# Fitting a nanobody to threonylcarbamoyl-AMP synthase

An arginine stands at the end of a run of hydrophobic strand residues in threonylcarbamoyl-AMP synthase from an Acidobacteriota bacterium. That patch is the site for a 118-residue nanobody. All structures and binding effects described here are inferred by computation, not measured.

The target sequence, which may be one domain of the protein: MIITLETIDDKSLNGIAACLKSGGVIAYPTDTIYGMGCLASDSRAIEKIFKLKARDETKPMSLLCSSHDMLSKYCQPLTPIKKDLLRRLLPGPYTFILSANGNVPPALVGEPRKTVGLRIPRHDFCISIANYLNEAIITTSVNRSGEIPLNDPLAIDASFGSDLDAIVIHEPPLGQSSTILDITGEMPILIRAGAGIWPLS

The starting nanobody: QVQLQESGGGLVQAGGSLRLSCAASGTTFSIYDFGWYRQAPGKERELVAGINIDGVTAYADSVKSRFTISRDNAKNTVYLQMNSLKPEDTAVYYCAASSEDRGYTPYWGQGTQVTVSS

A model of the two together, with the target as the first chain:
Amino acid sequence: MIITLETIDDKSLNGIAACLKSGGVIAYPTDTIYGMGCLASDSRAIEKIFKLKARDETKPMSLLCSSHDMLSKYCQPLTPIKKDLLRRLLPGPYTFILSANGNVPPALVGEPRKTVGLRIPRHDFCISIANYLNEAIITTSVNRSGEIPLNDPLAIDASFGSDLDAIVIHEPPLGQSSTILDITGEMPILIRAGAGIWPLS
Amino acid sequence: QVQLQESGGGLVQAGGSLRLSCAASGTTFSIYDFGWYRQAPGKERELVAGINIDGVTAYADSVKSRFTISRDNAKNTVYLQMNSLKPEDTAVYYCAASSEDRGYTPYWGQGTQVTVSS
Repeated sequence: MIITLETIDDKSLNGIAACLKSGGVIAYPTDTIYGMGCLASDSRAIEKIFKLKARDETKPMSLLCSSHDMLSKYCQPLTPIKKDLLRRLLPGPYTFILSANGNVPPALVGEPRKTVGLRIPRHDFCISIANYLNEAIITTSVNRSGEIPLNDPLAIDASFGSDLDAIVIHEPPLGQSSTILDITGEMPILIRAGAGIWPLS
Repeated sequence: QVQLQESGGGLVQAGGSLRLSCAASGTTFSIYDFGWYRQAPGKERELVAGINIDGVTAYADSVKSRFTISRDNAKNTVYLQMNSLKPEDTAVYYCAASSEDRGYTPYWGQGTQVTVSS
């Protein structure tokens, strides 16, 4: 259940990757707070997360990517201004709301605007596991809808341990939620103030 | 579904102060992140200040040090204290609410007019 990683390498990631490929749902550290996730391509695991969170299925969760190349697979083509913004801020403690493309699993497309939330966390586990799998991972807060997110792996185990296939321990998060920016239009809109500095000086 | 009502706008001379209020109803206030936005005639709506559920704030550079956003969870109200007002602050001010658990689309209030005379 609890998996403590001393180092990040192929040996340490193999068991977690196998769990995810088998339909597992995990809790894992990020640069901001703990996330709950599964493989983006696993529709049954995605449904399990919605049920665990008691989350309205019309309110989609975000995708964790390991790189800008992976991120770009899930959104409509970006203007040069938007590309420059993303490269300046990611990896980092931001979630960007972008126009979704056809690669986004239907359950994760925000309606009616056809949006997707995308992250590249500044965290060795996040980057390494998504890169190892060569696939995006679902990322959402570890809570039931309407409750304050959990950020202590022992508290997560106490509340969700029977429903999670693994809880990963590595570099601890800083303890603040990501800054959420909607950049689907011409001007960025701050959806949530968080750990990411905004606006930029 | 959250409902937002702004108040506290009006006419004020440059250098003066106003305090805007945004009363939230229809749902649990404590799970929402809030923002104040403004829109002057002929301009796009822009961020003024934001505050999340943990009290973390963000400010536009044009209002930093002059404006303060705060929230009172007991009163289900978000405030914008505006000091040292300038004619350039003249706009309709909007309150917005959003929650990660409720998707990414903000709920908007109807707006309150702030007019700063020189």

Numbering runs sequentially along each chain, without an antibody scheme. The arginine is the target's Arg192, preceded by Ile189, Leu190 and Ile191 and followed by Ala193. In the starting binder, Asp33 rests against it and Glu100 forms a salt bridge with it. The binder's Tyr37, Ser98 and Asn52 hydrogen-bond to the target backbone at Leu190, Ile191 and Ala193, respectively.

Each candidate makes one or two swaps in the nanobody's binding loops, CDR1 to CDR3, and is compared with the template, meaning the best design so far.

1. The sequence containing Asn52→Ser and Asp101→Arg is predicted to bind far more loosely. In the template, Asn52 in CDR2 bonds to the backbone of target Ala193, while Asp101 in CDR3 grazes target Lys59. The candidate has no reliable placement. Serine may be too short for the bond, or arginine may repel the lysine.

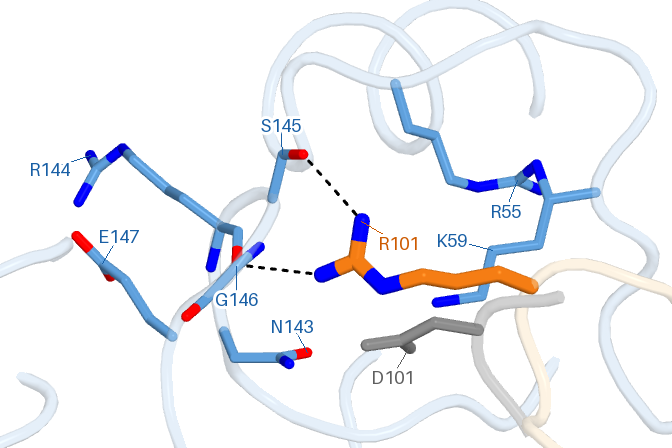
Asp101→Arg near target Lys59 and Arg144, with the old side chain gray, the new one orange and target residues blue. Here and below, any dashes link polar atoms that lie close in one sampled model; the text follows the consensus of the predictions, so the two can differ.

2. Gly50→Met with Asn52→Phe, versus the template: a large predicted advantage to the template. These CDR2 positions lie by target Ala193, with binder Gly50 also skimming target Leu190. No dependable complex emerges. Phenylalanine cannot make asparagine's side-chain hydrogen bond, and two bulky replacements could crowd the strand.

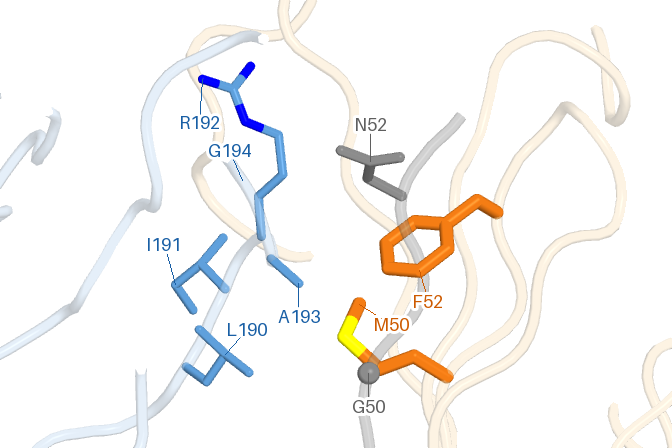
Gly50→Met and Asn52→Phe beside the target stretch from Leu190 to Gly194.

3. Asp33→Lys is worth a look, because it sharply impairs predicted binding. This CDR1 position lies against target Arg192, so the swap puts one positive charge beside another. Repulsion is a reasonable guess, though the candidate's position is too uncertain to show it.

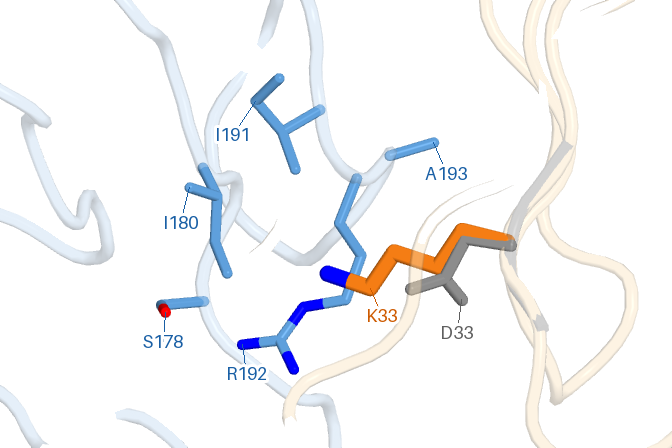
Asp33→Lys, overlaid on the earlier design's pose, with target Ile180, Ile191 and Arg192.

4. Ser98→Phe earns the label affinity-enhancing in the prediction. This CDR3 residue gives up its hydrogen bond to the backbone of target Ile191 and lays a ring across target Ile189 and Ile191. Covering those greasy side chains plausibly repays the lost bond. Binder Glu44 also gains contact with target Met187, and binder Tyr104 with target Pro60. This candidate becomes the template.

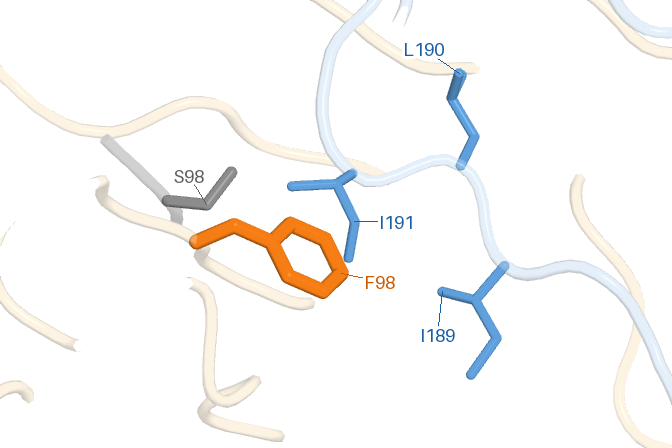
Ser98→Phe alongside target Ile189, Leu190 and Ile191.

5. The computed binding call for Gly50→Tyr with Asn52→Ser is a heavy loss. The template's Asn52 both touches target Ala193 and bonds to its backbone, while its Gly50 sits at the edge of contact. The new contacts cannot be trusted, so a crowding tyrosine and a shortened hydrogen-bond partner remain equally possible causes.

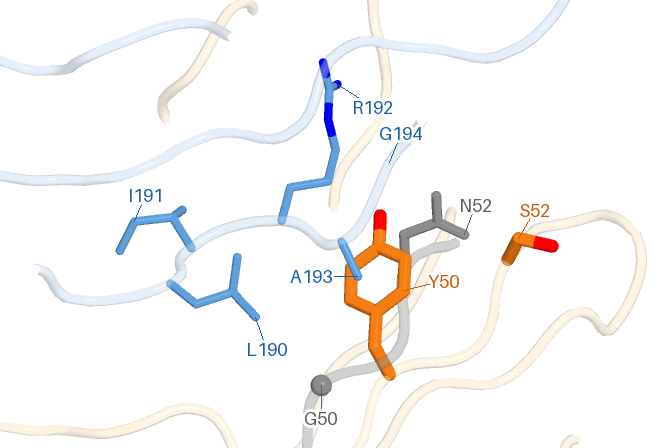
Gly50→Tyr and Asn52→Ser near target Leu190, Arg192 and Ala193.

6. With Tyr59→Trp and Tyr104→Ala, the nanobody is expected to hold the target much more loosely. Tyr59 in CDR2 only brushes target Trp198 and Pro199, but Tyr104 in CDR3 nestles among target Pro60, Ile97, Ile180 and Ile191. Removing that ring seems the likelier problem, although the swaps are not separated and no convincing pose results.

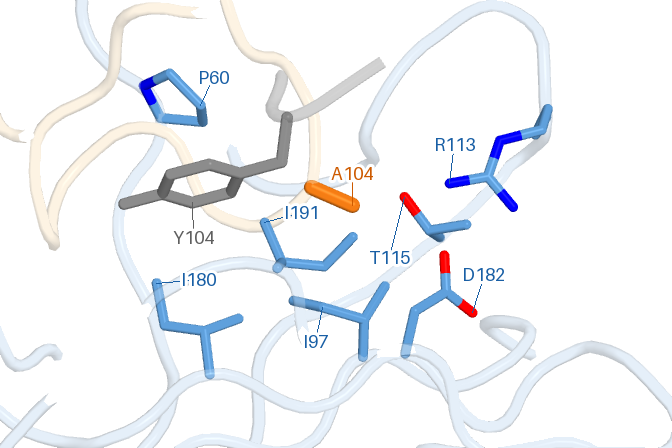
Tyr104→Ala amid target Pro60, Ile97, Ile180 and Ile191.

7. Asp33→Ser versus the template: predicted binding strongly favors the template. Serine still touches target Arg192, but lacks the charge that could attract it. Farther away, binder Glu44 loses target Met187 and binder Leu47 loses target Pro199. The smaller side chain may support the interface less well.

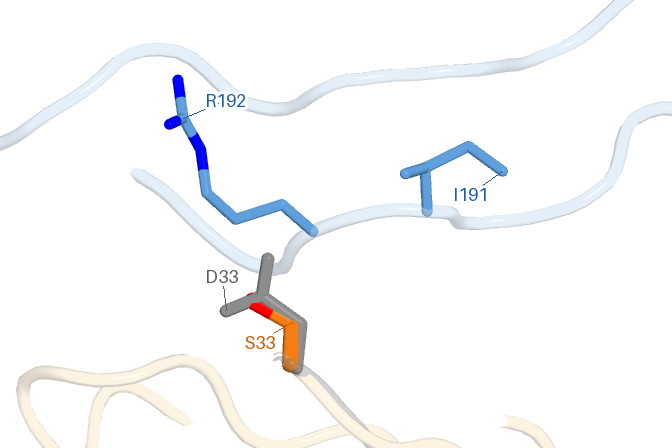
Asp33→Ser next to target Ile191 and Arg192.

8. Asn52→Ala with Phe98→Tyr deserves a look, because it greatly weakens modelled binding. Alanine removes the amide suited to bonding with target Ala193, and tyrosine adds a polar hydroxyl to the ring covering target Ile189 and Ile191. Either could hurt, and there is no credible bound arrangement to help decide.

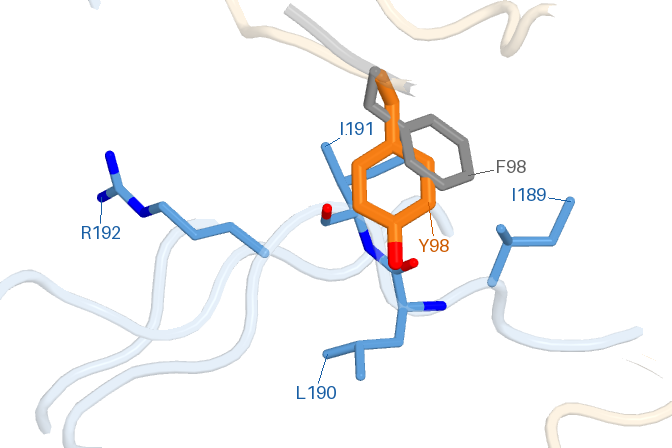
Phe98→Tyr, superimposed on the earlier design's pose, with target Ile189 through Arg192.

9. The annotation for Tyr104→Gln is a steep reduction in predicted affinity. Glutamine can form hydrogen bonds, but lacks the broad face that tyrosine presents to target Pro60, Ile97, Ile180 and Ile191. The candidate cannot be placed reliably, suggesting that this template leans on the ring's packing.

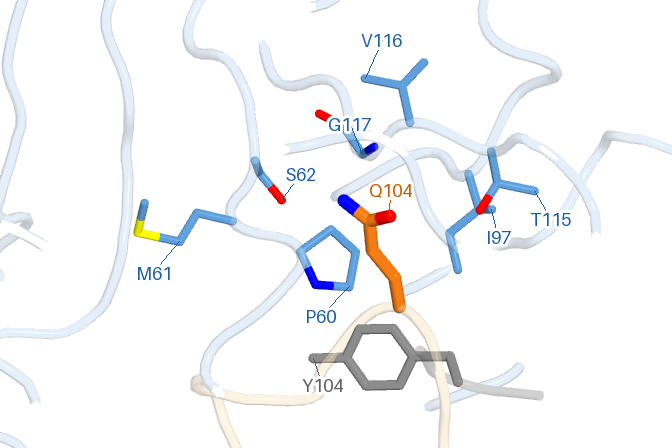
Tyr104→Gln near target Pro60, Ser62, Ile97 and Thr115.

10. For Asp33→Glu with Tyr104→Trp, the predicted binding call is a large loss. Glutamate gains a salt bridge with target Arg192. Tryptophan keeps target Pro60 and Ile97, leaves Ile180 and Ile191, and lies along Thr115 to Gly117, hydrogen-bonding to Thr115. These attractive contacts belong to a different pose, and they do not explain the decline.

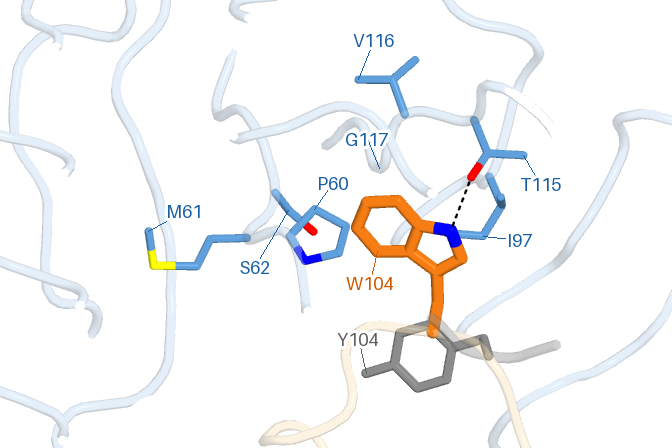
Tyr104→Trp with target Pro60, Ile97 and Thr115 through Gly117.

11. The sequence carrying Thr57→Ser and Tyr104→Val is computed to bind much less tightly. Thr57 in CDR2 hardly meets target Ala193, whereas the short, branched valine replaces a well-packed CDR3 ring. With no trustworthy pose, the cause is uncertain, but valine may lack the reach to span target Pro60 and the isoleucines.

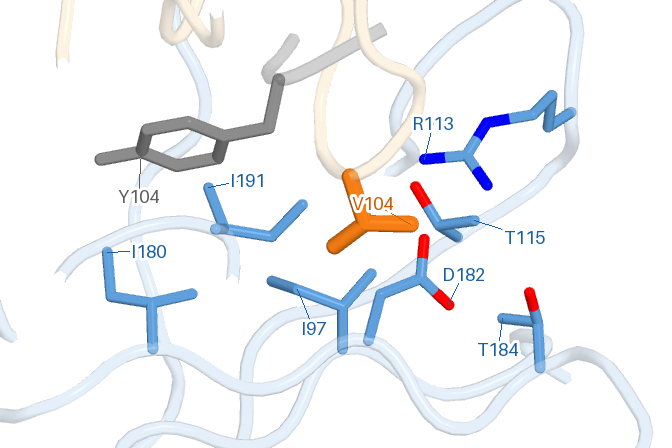
Tyr104→Val, laid onto the earlier design's pose, among target Ile97, Ile180 and Ile191.

12. Asp33→Asn with Asp101→Ala, versus the template: the predicted advantage goes to the candidate. Asparagine stays against target Arg192 and adds both packing and a backbone hydrogen bond at target Ile191. Its amide can donate a hydrogen bond, which charged aspartate cannot. Binder position 101 stays peripheral, grazing target Pro60 instead of Thr58. Binder Tyr104 gains a backbone hydrogen bond to target Arg113. Binder Glu44 escapes the like charge of target Glu186 but loses target Met187, and binder Asn52 loses its packing against target Ala193. Both swaps carry forward.

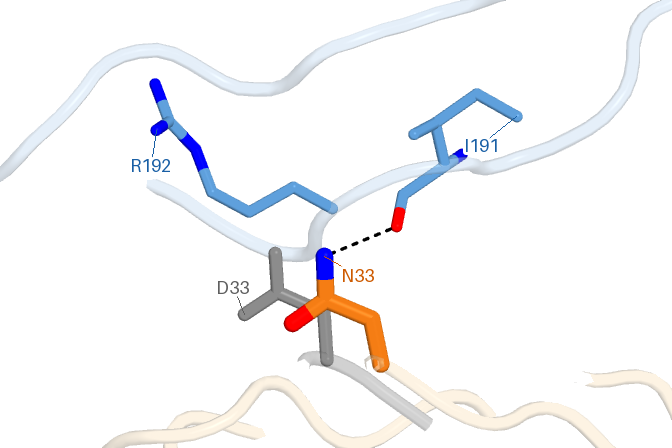
Asp33→Asn beside target Ile191 and Arg192.

13. Phe98→Ala with Tyr104→His is worth a look, because it improves predicted binding. Alanine keeps contact with target Ile191 while releasing Ile189, and histidine preserves the backbone bond to target Arg113. The new contacts appear elsewhere: binder Arg102 hydrogen-bonds to target Ser62 and leans on target Ile97, and binder Asn52 settles back against target Ala193. Smaller side chains may let CDR3 seat itself better. The pair joins the template.

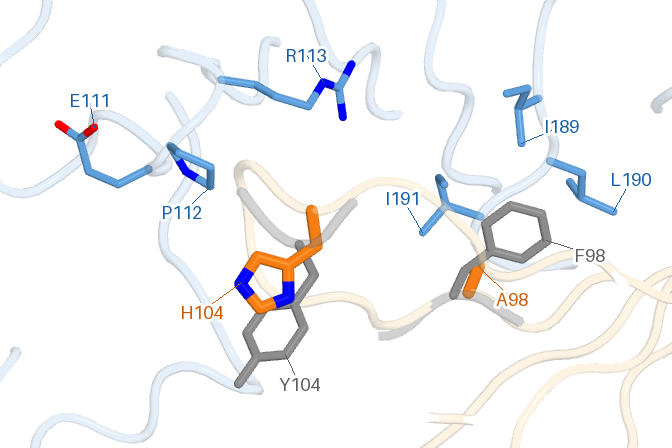
Phe98→Ala and Tyr104→His with target Ile189 through Ile191 and Glu111 through Arg113.

14. Ala98→Phe is annotated as affinity-reducing in the model. The ring regains target Ile189, and binder Tyr37 picks up target Met187. However, the binder's Pro106, Thr105 and Asn52 lose their packing against target Ile189, Arg113 and Ala193, respectively. Phenylalanine outperforms serine in the starting design, but here it seems to compete with its neighbors. Alanine stays.

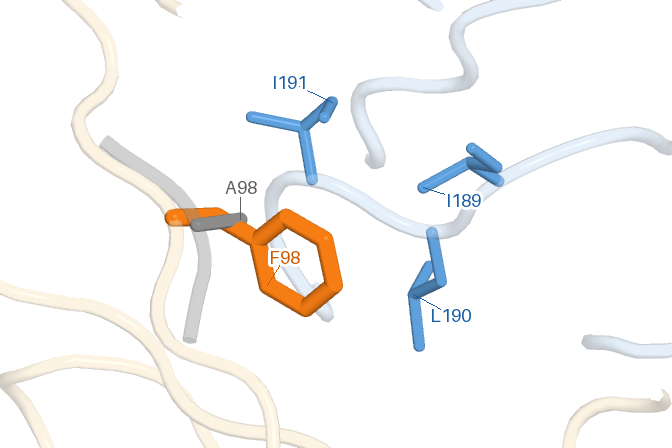
Ala98→Phe facing target Ile189, Leu190 and Ile191.

15. The modelled binding call for Ala101→Leu with Arg102→Gly is a loss. Leucine remains on the fringe, near target Thr58 and Lys59. Glycine surrenders the CDR3 arginine's packing against target Pro60 and Ile97 and its bond to target Ser62, probably the greater cost. Binder Asn33 also loses target Arg192, and binder Glu100 loses target Ile180.

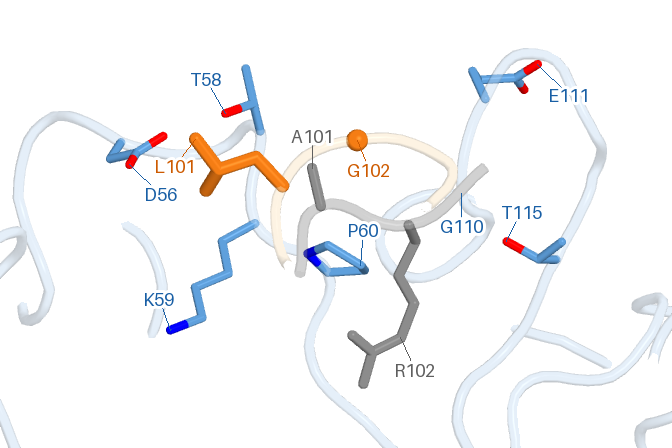
Ala101→Leu and Arg102→Gly near target Thr58, Lys59, Pro60 and Glu111.

16. The sequence containing Ala58→Gly and His104→Glu is predicted to bind far more weakly. Position 58 in CDR2 makes only glancing contact either way, and glutamate retains the backbone bond to target Arg113. Binder Leu47 shifts from target Pro199 to Trp198, and binder Val56 from target Ala193 to Gly194. Such changes do little to explain so large a drop. A floppier CDR2, or a negative charge near target Glu111, might contribute.

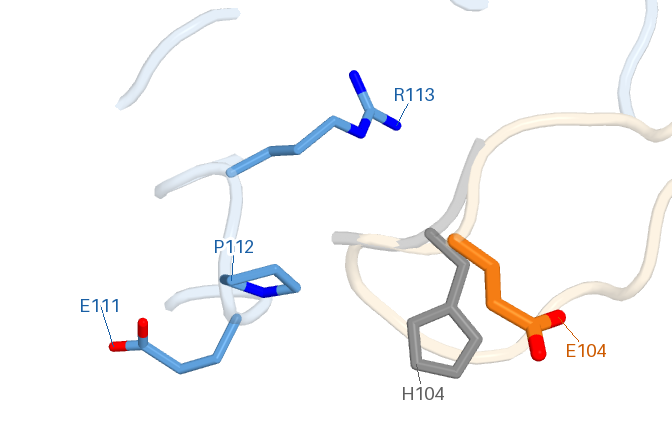
His104→Glu beside target Glu111, Pro112 and Arg113.

17. Gly50→Leu with Pro106→Gly, versus the template: the template leads by a wide predicted margin. Leucine merely skims target Leu190. In CDR3, proline's contact with target Ile189 gives way to glycine backbone bonds with target Arg113 and Asp182. The pose shifts, and binder Asn33 loses its packing against target Ile191 and Arg192, as does binder Leu47 against target Leu190. New CDR3 contacts apparently fail to compensate for loosening the strand interface.

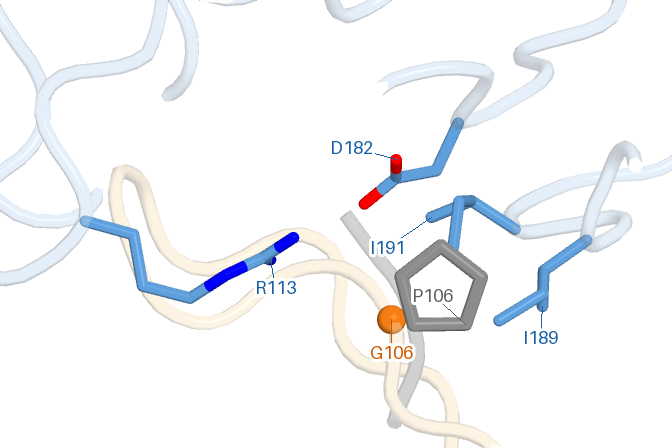
Pro106→Gly, with the old binder laid onto the new pose, near target Arg113, Asp182 and Ile189.

18. Asn33→Asp merits a look, because it severely impairs computed binding. Aspartate still touches target Arg192 but loses the packing and backbone bond at target Ile191. Binder Glu100 and Arg102 also lose packing against target Arg192 and Pro60, respectively. This lone swap isolates asparagine's contribution, suggesting that its amide matters more here than a charge opposite to the target arginine's.

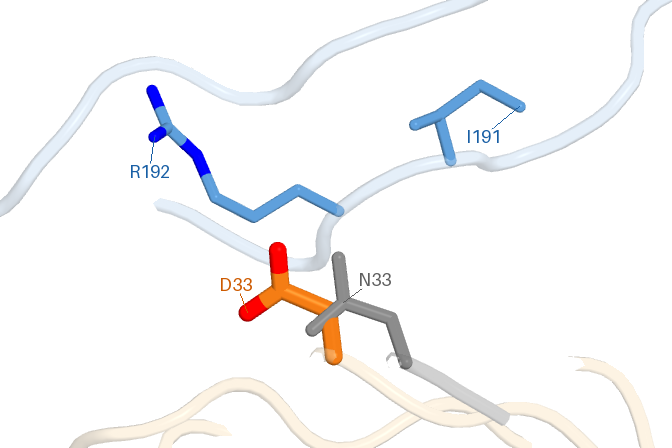
Asn33→Asp alongside target Ile191 and Arg192.

The best design is candidate 13, which is predicted to bind far better than the start and has a confidently modelled interface. Its net changes are Asp33→Asn, Ser98→Ala, Asp101→Ala and Tyr104→His.

The final sequence: QVQLQESGGGLVQAGGSLRLSCAASGTTFSIYNFGWYRQAPGKERELVAGINIDGVTAYADSVKSRFTISRDNAKNTVYLQMNSLKPEDTAVYYCAAASEARGHTPYWGQGTQVTVSS

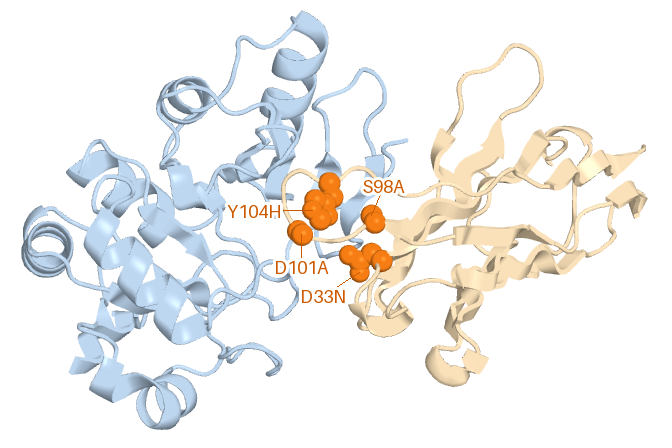
The final complex, with the target pale blue, the binder pale orange and side chains that differ from the start as orange spheres.

The predictions favor a binder that hydrogen-bonds to the target backbone from Leu190 to Ala193 while covering the nearby hydrophobic side chains. The binder's Asn33, Tyr37 and Asn52 supply those bonds, its Leu47, Ala98 and Pro106 supply packing, and its Glu100 pairs with target Arg192. A second foothold comes from binder Arg102, which reaches target Pro60, Ser62 and Ile97, and from backbone bonds linking binder Gly103 and His104 to target Thr115 and Arg113.

The clearest predicted preference is asparagine at binder position 33, where aspartate, serine and lysine are best avoided. In CDR3, size depends on context: alanine beats phenylalanine at 98 in the final setting, and the favored designs keep tyrosine or histidine at 104, though histidine's own contribution is never isolated. On the weaker evidence of paired swaps, the predictions also favor keeping the binder's Asn52, Arg102 and Pro106, and avoiding bulk at its Gly50.